The starting design was an antibody Fv, a heavy chain (HC) paired with a light chain (LC), set against a Sushi domain of mouse coagulation factor XIII B chain.

Target: QCDFPTVENGRIAQYYYTFKSFYFPMSVDKKLSFFCLAGYATESGKQEEQIRCTAEGWSPNPRCY

Starting design: VH: EVQLLESGGGLVQPGGSLRLSCAASGFTIDDDEMMWVRQAPGKGLEWVSSIFGTGGRIFYADTVKGRFTISRDNSKNTLYLQMNSLRAEDTAVYYCARIRIGYDAVYLYWGQGTLVTVSS VL: QSALTQPASVSGSPGQSITISCTGTSSHGGDLLFLSWYQQHPGKAPKLMIYDEIPGPSGVSNRFSGSKSGNTASLTISGLQAEDEADYYCSSYTKSLKLVFGTGTKVTVL

This is the structural model for those sequences.
Amino acid sequence: QCDFPTVENGRIAQYYYTFKSFYFPMSVDKKLSFFCLAGYATESGKQEEQIRCTAEGWSPNPRCY
Amino acid sequence: EVQLLESGGGLVQPGGSLRLSCAASGFTIDDDEMMWVRQAPGKGLEWVSSIFGTGGRIFYADTVKGRFTISRDNSKNTLYLQMNSLRAEDTAVYYCARIRIGYDAVYLYWGQGTLVTVSS
Amino acid sequence: QSALTQPASVSGSPGQSITISCTGTSSHGGDLLFLSWYQQHPGKAPKLMIYDEIPGPSGVSNRFSGSKSGNTASLTISGLQAEDEADYYCSSYTKSLKLVFGTGTKVTVL
Repeated sequence: QCDFPTVENGRIAQYYYTFKSFYFPMSVDKKLSFFCLAGYATESGKQEEQIRCTAEGWSPNPRCY
Repeated sequence: EVQLLESGGGLVQPGGSLRLSCAASGFTIDDDEMMWVRQAPGKGLEWVSSIFGTGGRIFYADTVKGRFTISRDNSKNTLYLQMNSLRAEDTAVYYCARIRIGYDAVYLYWGQGTLVTVSS
Repeated sequence: QSALTQPASVSGSPGQSITISCTGTSSHGGDLLFLSWYQQHPGKAPKLMIYDEIPGPSGVSNRFSGSKSGNTASLTISGLQAEDEADYYCSSYTKSLKLVFGTGTKVTVL
């Protein structure tokens, strides 16, 4: 299971902040998009990317640079 | 592209059962949040049930709880609504809908609907 | 369940602006969450027009705009045209993750 992700210099959809207790912890294989704050981008230069819940946690680790 | 195709509607007597199907294409339903919404003739829209992602939570409107069961078959990419103990007030067009969750937005992408008539 | 309250009908002449309100009732349980507006022509499925104050998908006219404050939202249609004649529904989530639709508004173009 995966807890609510901490996204460095970013966030996930507002829907999940509003309904956090209904969705987290999430099951393995569940996918989630994260979004970078203004002035930041993912490692690949995008404004958003997907992560997936694994046994080791969210993968890839959600970060914005 | 994304399509939702409902089927299984028809005429049924009170107390009877029907199973509605919603065949999805253009996305994988086990990754998405899906729902059924109904509209009685000449009336407004009424949420019926939602099912969320793999192993996800299931919710029902109070008016159908205990009688309707939402489910999906991921191998067929199909959402189902099993309707038991049907009543005249269940008569409606039933829409399958995909819940889209964006940065700040939540909205529905709708199928075309299937008519269920519950009458003697 | 509890509905969001909308006027039953609104009418206007071609070229005019009209506004449709959507108000949460006491049974809705608070502020509007993730409010959306849908247009429905007879015999057709509803179509997304606006979510919150943001224009909907491409292909929706800029003549449609939305606003929201607290438990009340508005959809404004400017430059009213014949094809705007339809039923309009708002929708909102409750804090317990239940979707609620408004009572619906029939727009008539005179």

All structures and outcomes here are computed predictions that no experiment has verified. Numbering is sequential along each chain, and residues without an HC or LC label belong to the target.

The Fv sat over a helical, aromatic stretch of the target. LC Phe34 lay against Gln14, Tyr15, Thr18 and Phe19, LC Tyr93 against Phe19, and LC Leu97 against Tyr15, Phe19 and Phe22. HC Glu33 and HC Phe52 met Tyr23, while HC Arg57 and HC Phe59 met Phe22. In CDR-H3, HC Ile101 covered Tyr15 and Tyr16, HC Val106 touched Tyr15, and HC Asp104 formed a salt bridge with Arg11. HC Tyr103 rested on Arg11 and Phe35, and its backbone hydrogen-bonded to Arg11 and the Gln14 backbone. This design was the first lead.

## Trial 1

The binder was changed by HC Y103R, HC V106E and LC L97M, and the predicted result was impaired binding. HC Arg103 kept Phe35 but lost the packing with Arg11 and the bond to Gln14. LC Met97 traded Tyr15 for Tyr23. A positive charge near Arg11, or the HC Glu106 carboxylate against the Tyr15 ring, may have been costly.

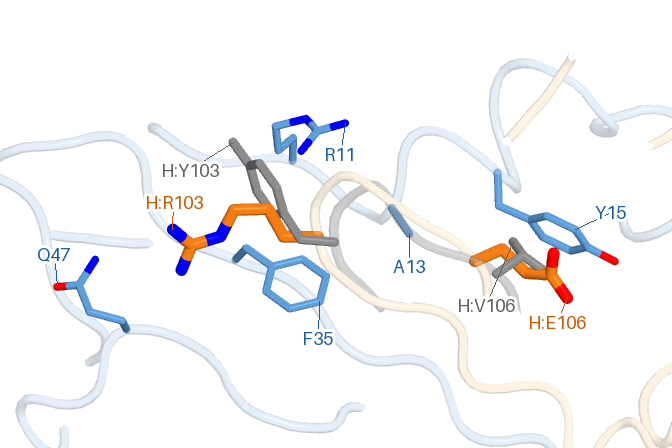
HC Y103R and HC V106E near Arg11, Tyr15 and Phe35, with old side chains gray, new ones orange and target residues blue. These views use one predicted model apiece and draw its polar contacts as dashes; the text follows the consensus of the predictions, so the two can differ.

## Trial 2

As far as predicted binding went, HC F59Y, LC Y93E and LC T94N were severely detrimental. The variant could not be placed reliably, so its contacts were unknown. Swapping the ring of LC Tyr93 for a charge beside the nonpolar Phe19 was a plausible cause, though it was not tested alone.

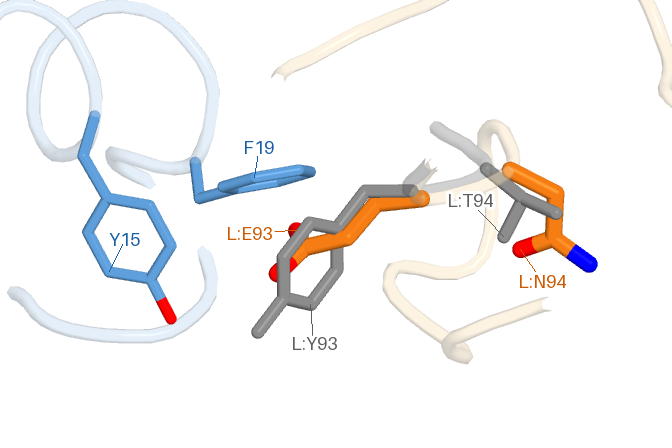
LC Y93E and LC T94N near Tyr15 and Phe19, with the variant overlaid on the earlier design's pose.

## Trial 3

The LC F34L variant was predicted to bind less strongly than the current lead. LC Leu34 still reached Tyr15 and Phe19 but lost Gln14 and Thr18. Since leucine is also hydrophobic, the broad, flat shape of the original ring seemed to matter.

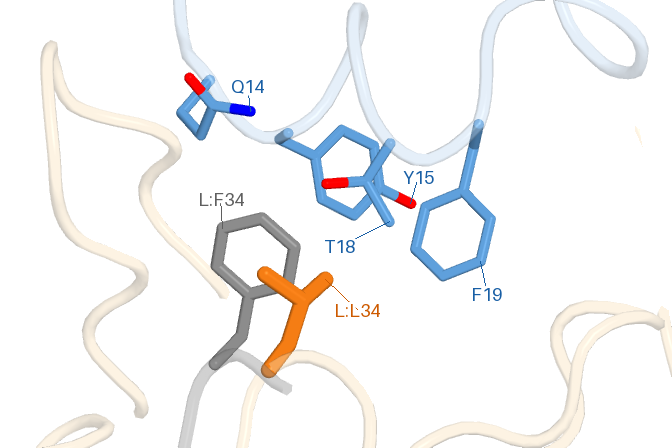
LC F34L beside Gln14, Tyr15, Thr18 and Phe19.

## Trial 4

HC F59L, HC Y103N and LC Y93M probably made little difference to modelled binding. HC Leu59 fell away from Phe22, but HC Phe52 moved there from Tyr23, perhaps compensating. LC Met93 switched from Phe19 to Tyr15. HC Asn103 hydrogen-bonded to Arg11 and kept Phe35 and the Gln14 backbone bond, suggesting that this site did not require a ring.

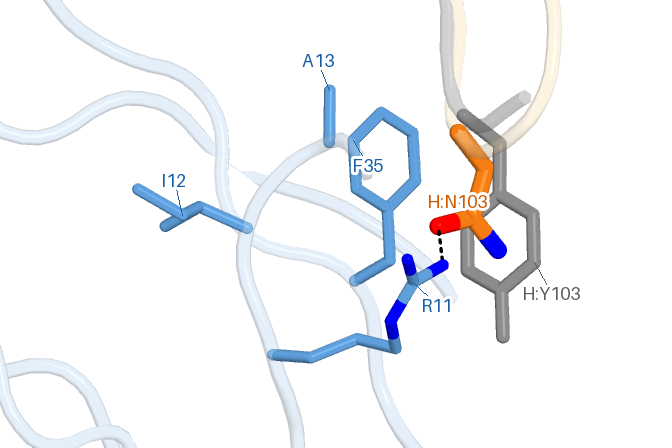
HC Y103N near Arg11, Ile12, Ala13 and Phe35.

## Trial 5

Across the heavy-chain loops, HC E33Y, HC F52M and HC Y103I left predicted binding about as it was. HC Tyr33 only grazed Tyr15 and Tyr23, while the flexible HC Met52 spanned Phe22 and Tyr23. HC Ile103 lost the backbone bond to Arg11 but retained the packing and the Gln14 bond, so an aliphatic side chain appeared adequate.

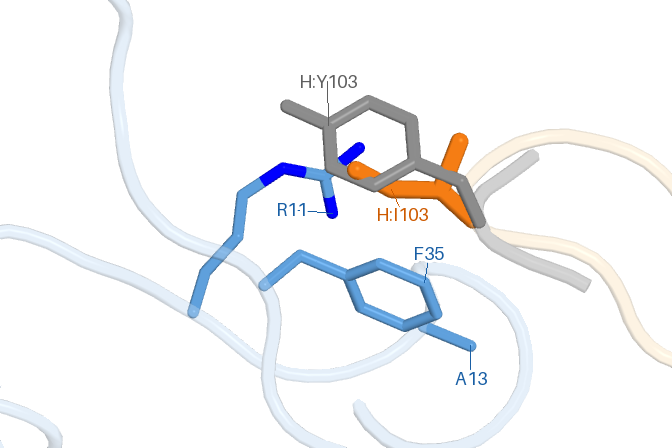
HC Y103I near Arg11, Ala13 and Phe35.

## Trial 6

HC G53S, HC G102A and LC L97R likely made the modelled binder neither tighter nor looser. HC Ser53 gained a hydrogen bond to Lys30, and HC Ala102 merely brushed Ala13. LC Arg97 hydrogen-bonded to Tyr15 and Tyr23 while still lying against Phe19 and Phe22. New hydrogen bonds must repay the cost of stripping water from polar groups, and these may only have broken even.

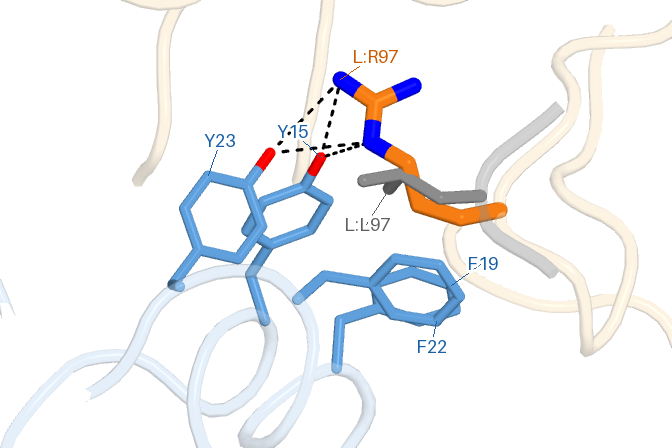
LC L97R among Tyr15, Phe19, Phe22 and Tyr23.

## Trial 7

The binder was changed by LC L97F, with no net effect on predicted binding. The ring kept leucine's partners and added Tyr23, and LC Tyr93 picked up Tyr15. This aromatic cluster had room for a larger side chain but did not reward it.

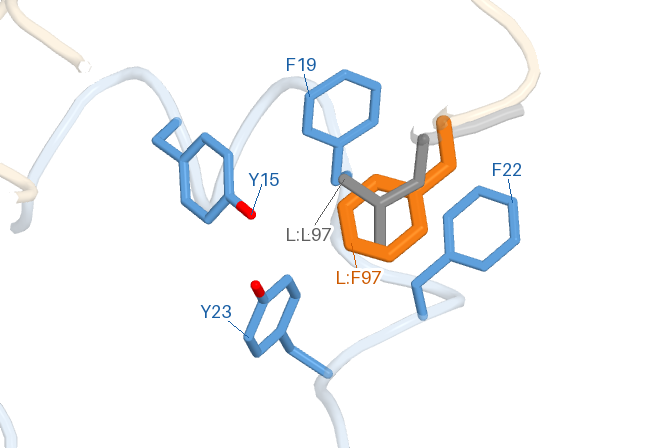
LC L97F among Tyr15, Phe19, Phe22 and Tyr23.

## Trial 8

For predicted binding, HC I101F, HC G102M and LC L33S were detrimental. HC Phe101 added Ala13 to its contacts with Tyr15 and Tyr16, but HC Met102 and LC Ser33 lost the faint contacts of their predecessors. The backbone bond from HC Tyr103 to Arg11 also disappeared, so the added bulk may have disturbed CDR-H3.

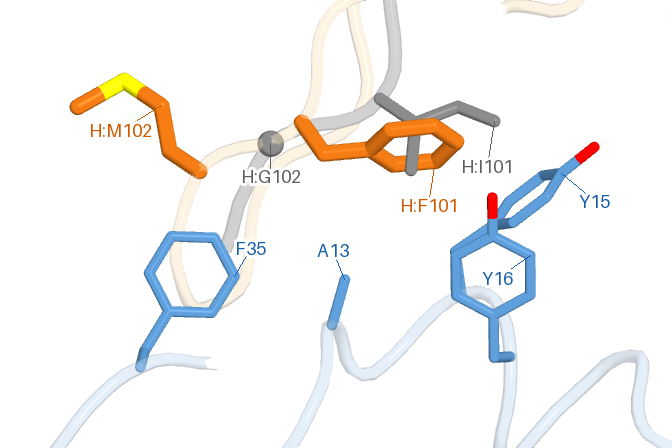
HC I101F and HC G102M near Ala13, Tyr15, Tyr16 and Phe35.

## Trial 9

The variant carrying HC E33A, LC F34V and LC L97Y was expected to bind less strongly than the current lead. HC Ala33 hardly reached Tyr23, LC Val34 kept only Tyr15, and LC Tyr97 lost Tyr15. The Fv shifted, pulling HC Tyr103 off Arg11 and Gln14 and toward Ser33. Shrinking LC Phe34 was a likely contributor, given trial 3.

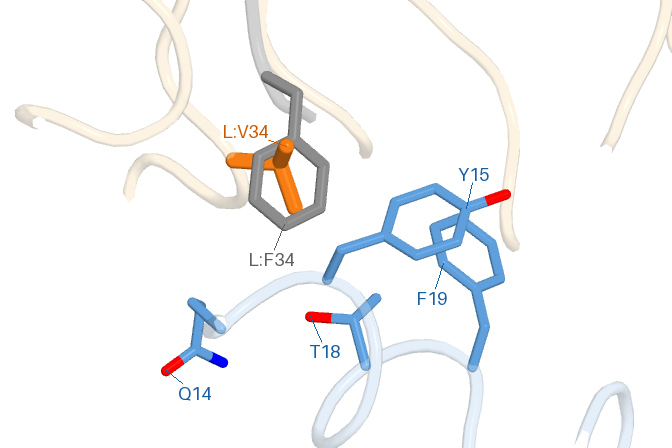
LC F34V beside Gln14, Tyr15, Thr18 and Phe19.

## Trial 10

HC E33D, HC Y103L and LC L97I probably improved modelled binding. HC Asp33 stayed against Tyr23 and gained a hydrogen bond to it, perhaps because the shorter side chain positioned its carboxylate better. HC Leu103 kept the Arg11 and Phe35 packing and the Gln14 bond, though not the bond to Arg11. LC Ile97 exchanged Tyr15 for Tyr23. No single mutation could be credited, and all three were carried forward as the current lead.

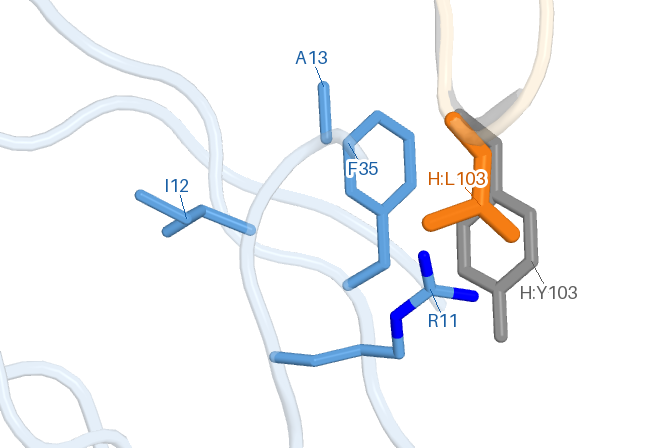
HC Y103L near Arg11, Ile12, Ala13 and Phe35.

## Trial 11

In CDR-L2, LC E53T left predicted binding essentially unchanged. Neither side chain made lasting contact with the target, which probably explained why removing the charge mattered so little.

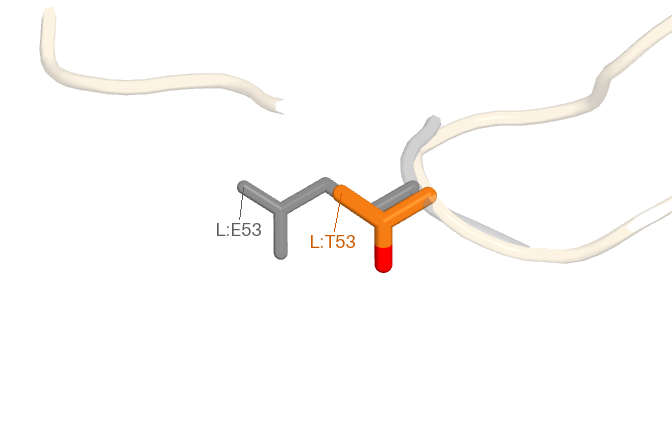
LC E53T, with no target residue near enough to draw.

## Trial 12

HC V106F, LC F34Y and LC Y93L likely made the modelled binder far looser. Yet LC Tyr34 gained hydrogen bonds to Thr18 and the backbone of Gln14 and Tyr15, LC Leu93 touched Tyr15 and Phe19, and HC Phe106 still met Tyr15. The contacts did not explain the loss, although crowding around Tyr15 was one possibility.

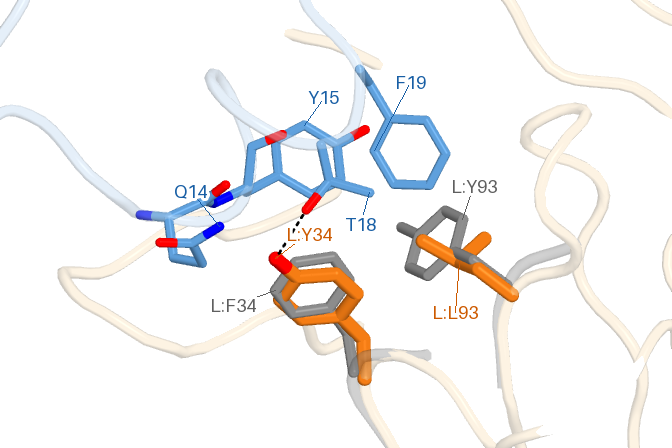
LC F34Y and LC Y93L near Gln14, Tyr15, Thr18 and Phe19.

## Trial 13

The binder was changed by HC F59V, HC I101M and LC F34W, and predicted binding suffered. HC Val59 no longer reached Phe22, while HC Met101 kept Tyr15 and Tyr16. LC Trp34 hydrogen-bonded to Thr18 but lost Phe19, so a bigger ring was not necessarily a better fit. HC Arg72 also came near Lys30, a potentially repulsive pairing.

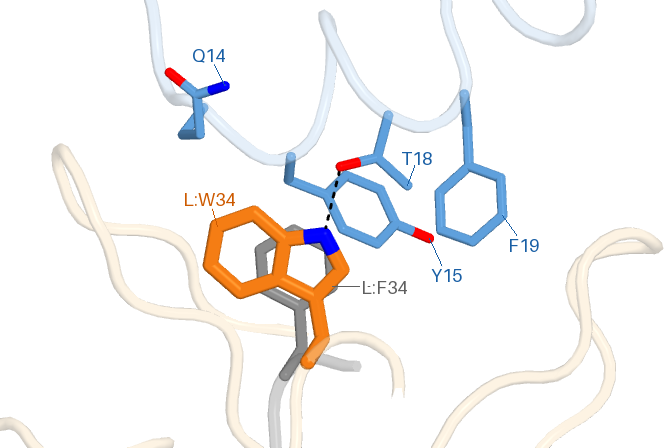
LC F34W beside Gln14, Tyr15, Thr18 and Phe19.

## Trial 14

As far as predicted binding went, HC T54S, LC F34D and LC I97L were strongly detrimental. HC Ser54 stayed peripheral, and LC Leu97 regained Tyr15. LC Asp34 only skimmed Tyr15 and Phe19. It was the likeliest cause, since a small, charged group had replaced a ring covering a largely nonpolar surface.

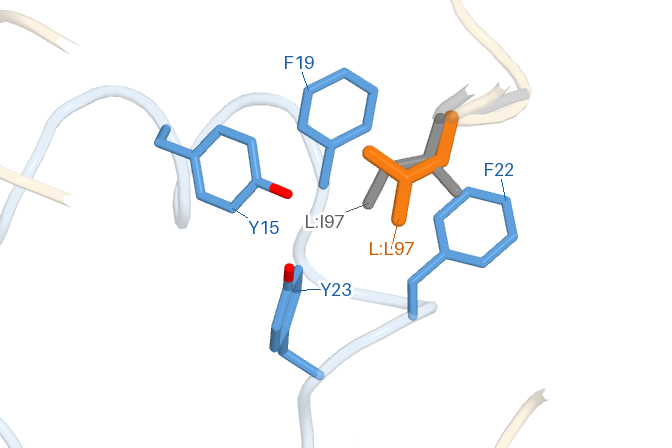
LC I97L among Tyr15, Phe19, Phe22 and Tyr23.

## Trial 15

The variant with HC F52L, HC T54Y and HC L103I was predicted to bind about as strongly as the current lead. HC Leu52 held on to Tyr23, and HC Ile103 reproduced leucine's contacts, as might be expected of conservative hydrophobic swaps. HC Tyr54 settled against Lys30 without evident benefit.

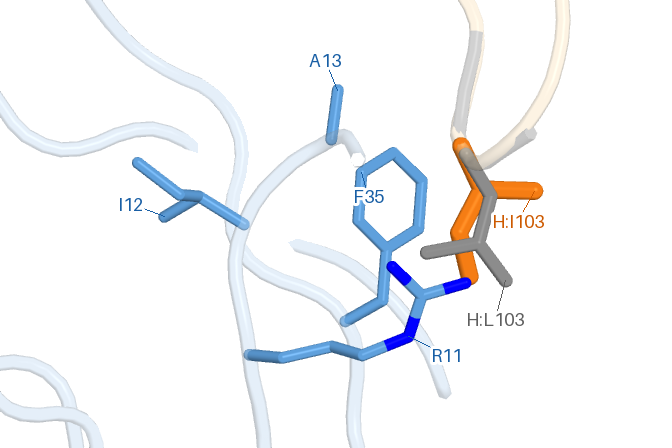
HC L103I near Arg11, Ile12, Ala13 and Phe35.

## Trial 16

HC D31N, HC D33L and HC I101Q probably impaired modelled binding. HC Asn31 made firmer contact with Lys31. HC Leu33 lay against Tyr15 and Tyr23 but could not hydrogen-bond, and HC Gln101 put a polar amide against Tyr15 and Tyr16. Either could have been costly, as could the move of HC Arg57 from Phe22 to Tyr23.

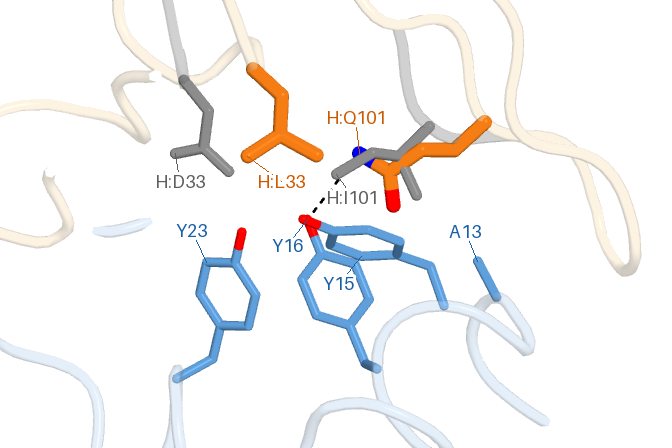
HC I101Q and HC D33L near Ala13, Tyr15, Tyr16 and Tyr23.

## Trial 17

In CDR-H3, HC G102L strengthened predicted binding and was carried into the current lead. Like glycine, leucine only brushed Ala13, so its contacts did not explain the gain. Replacing glycine can restrain a loop, but alanine and methionine here had brought no gain in their combinations, so that explanation remained tentative.

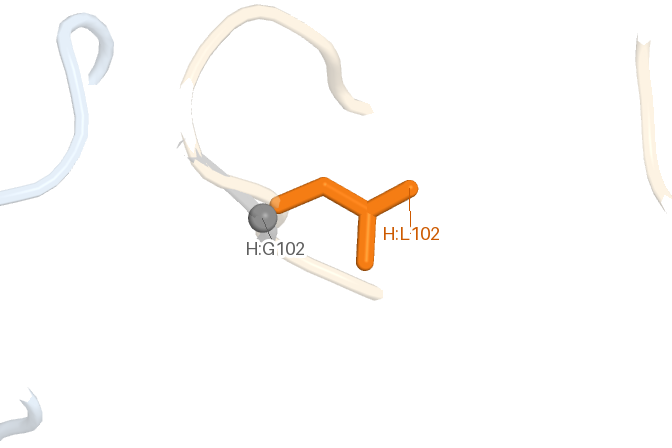
HC G102L, with no target residue near enough to draw.

## Trial 18

LC I97L likely made the modelled binder neither tighter nor looser, and isoleucine was retained. Leucine touched Tyr15 in place of Tyr23 while keeping Phe19 and Phe22. This apparently even trade suggested that the gain in trial 10 owed more to its heavy-chain mutations.

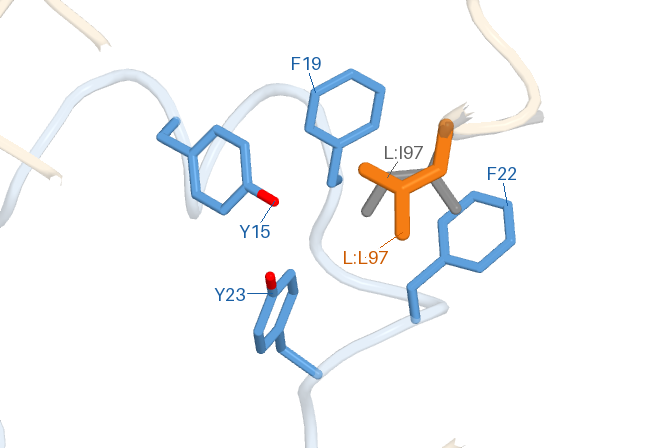
LC I97L among Tyr15, Phe19, Phe22 and Tyr23.

## What the target favored

The best design came from trial 17 and carried HC E33D, HC G102L, HC Y103L and LC L97I. It was predicted to bind far better than the starting design, with a confidently modelled interface.

Final design: VH: EVQLLESGGGLVQPGGSLRLSCAASGFTIDDDDMMWVRQAPGKGLEWVSSIFGTGGRIFYADTVKGRFTISRDNSKNTLYLQMNSLRAEDTAVYYCARIRILLDAVYLYWGQGTLVTVSS VL: QSALTQPASVSGSPGQSITISCTGTSSHGGDLLFLSWYQQHPGKAPKLMIYDEIPGPSGVSNRFSGSKSGNTASLTISGLQAEDEADYYCSSYTKSIKLVFGTGTKVTVL

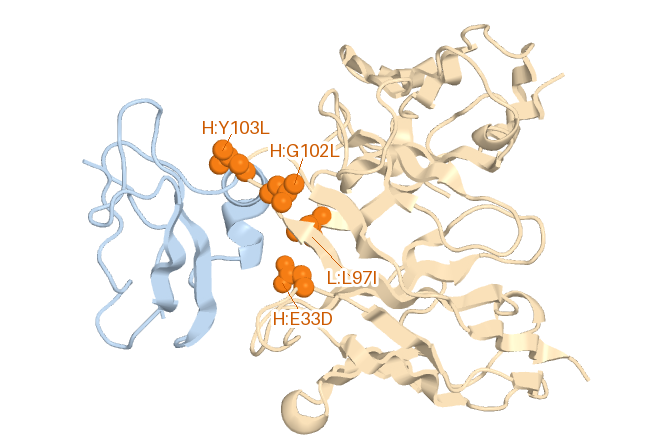
The final complex, with the target pale blue, the binder pale orange and side chains that differ from the start as orange spheres.

The predictions favored nonpolar coverage of Tyr15, Phe19, Phe22 and Tyr23. The clearest preference was for LC Phe34, since every variant replacing it fared worse, although only leucine was tested alone. Variants replacing HC Ile101 or HC Val106 also fared worse, always alongside other mutations, which pointed toward compact, branched side chains against Tyr15. LC position 97 was more forgiving, accepting leucine, isoleucine or phenylalanine.

Around that core, the favored design had HC Asp33 hydrogen-bonded to Tyr23, HC Leu102 within CDR-H3, and HC Leu103 against Arg11 and Phe35 with its backbone bonded to Arg11 and Gln14. The salt bridge from HC Asp104 to Arg11 persisted but was never tested.

The predictions argued against resizing LC Phe34 and, less directly, against acidic side chains at LC 34, LC 93 or HC 106. Extra hydrogen bonds or bulk did not reliably help, and were best avoided where they disturbed the fit against the target's aromatic face.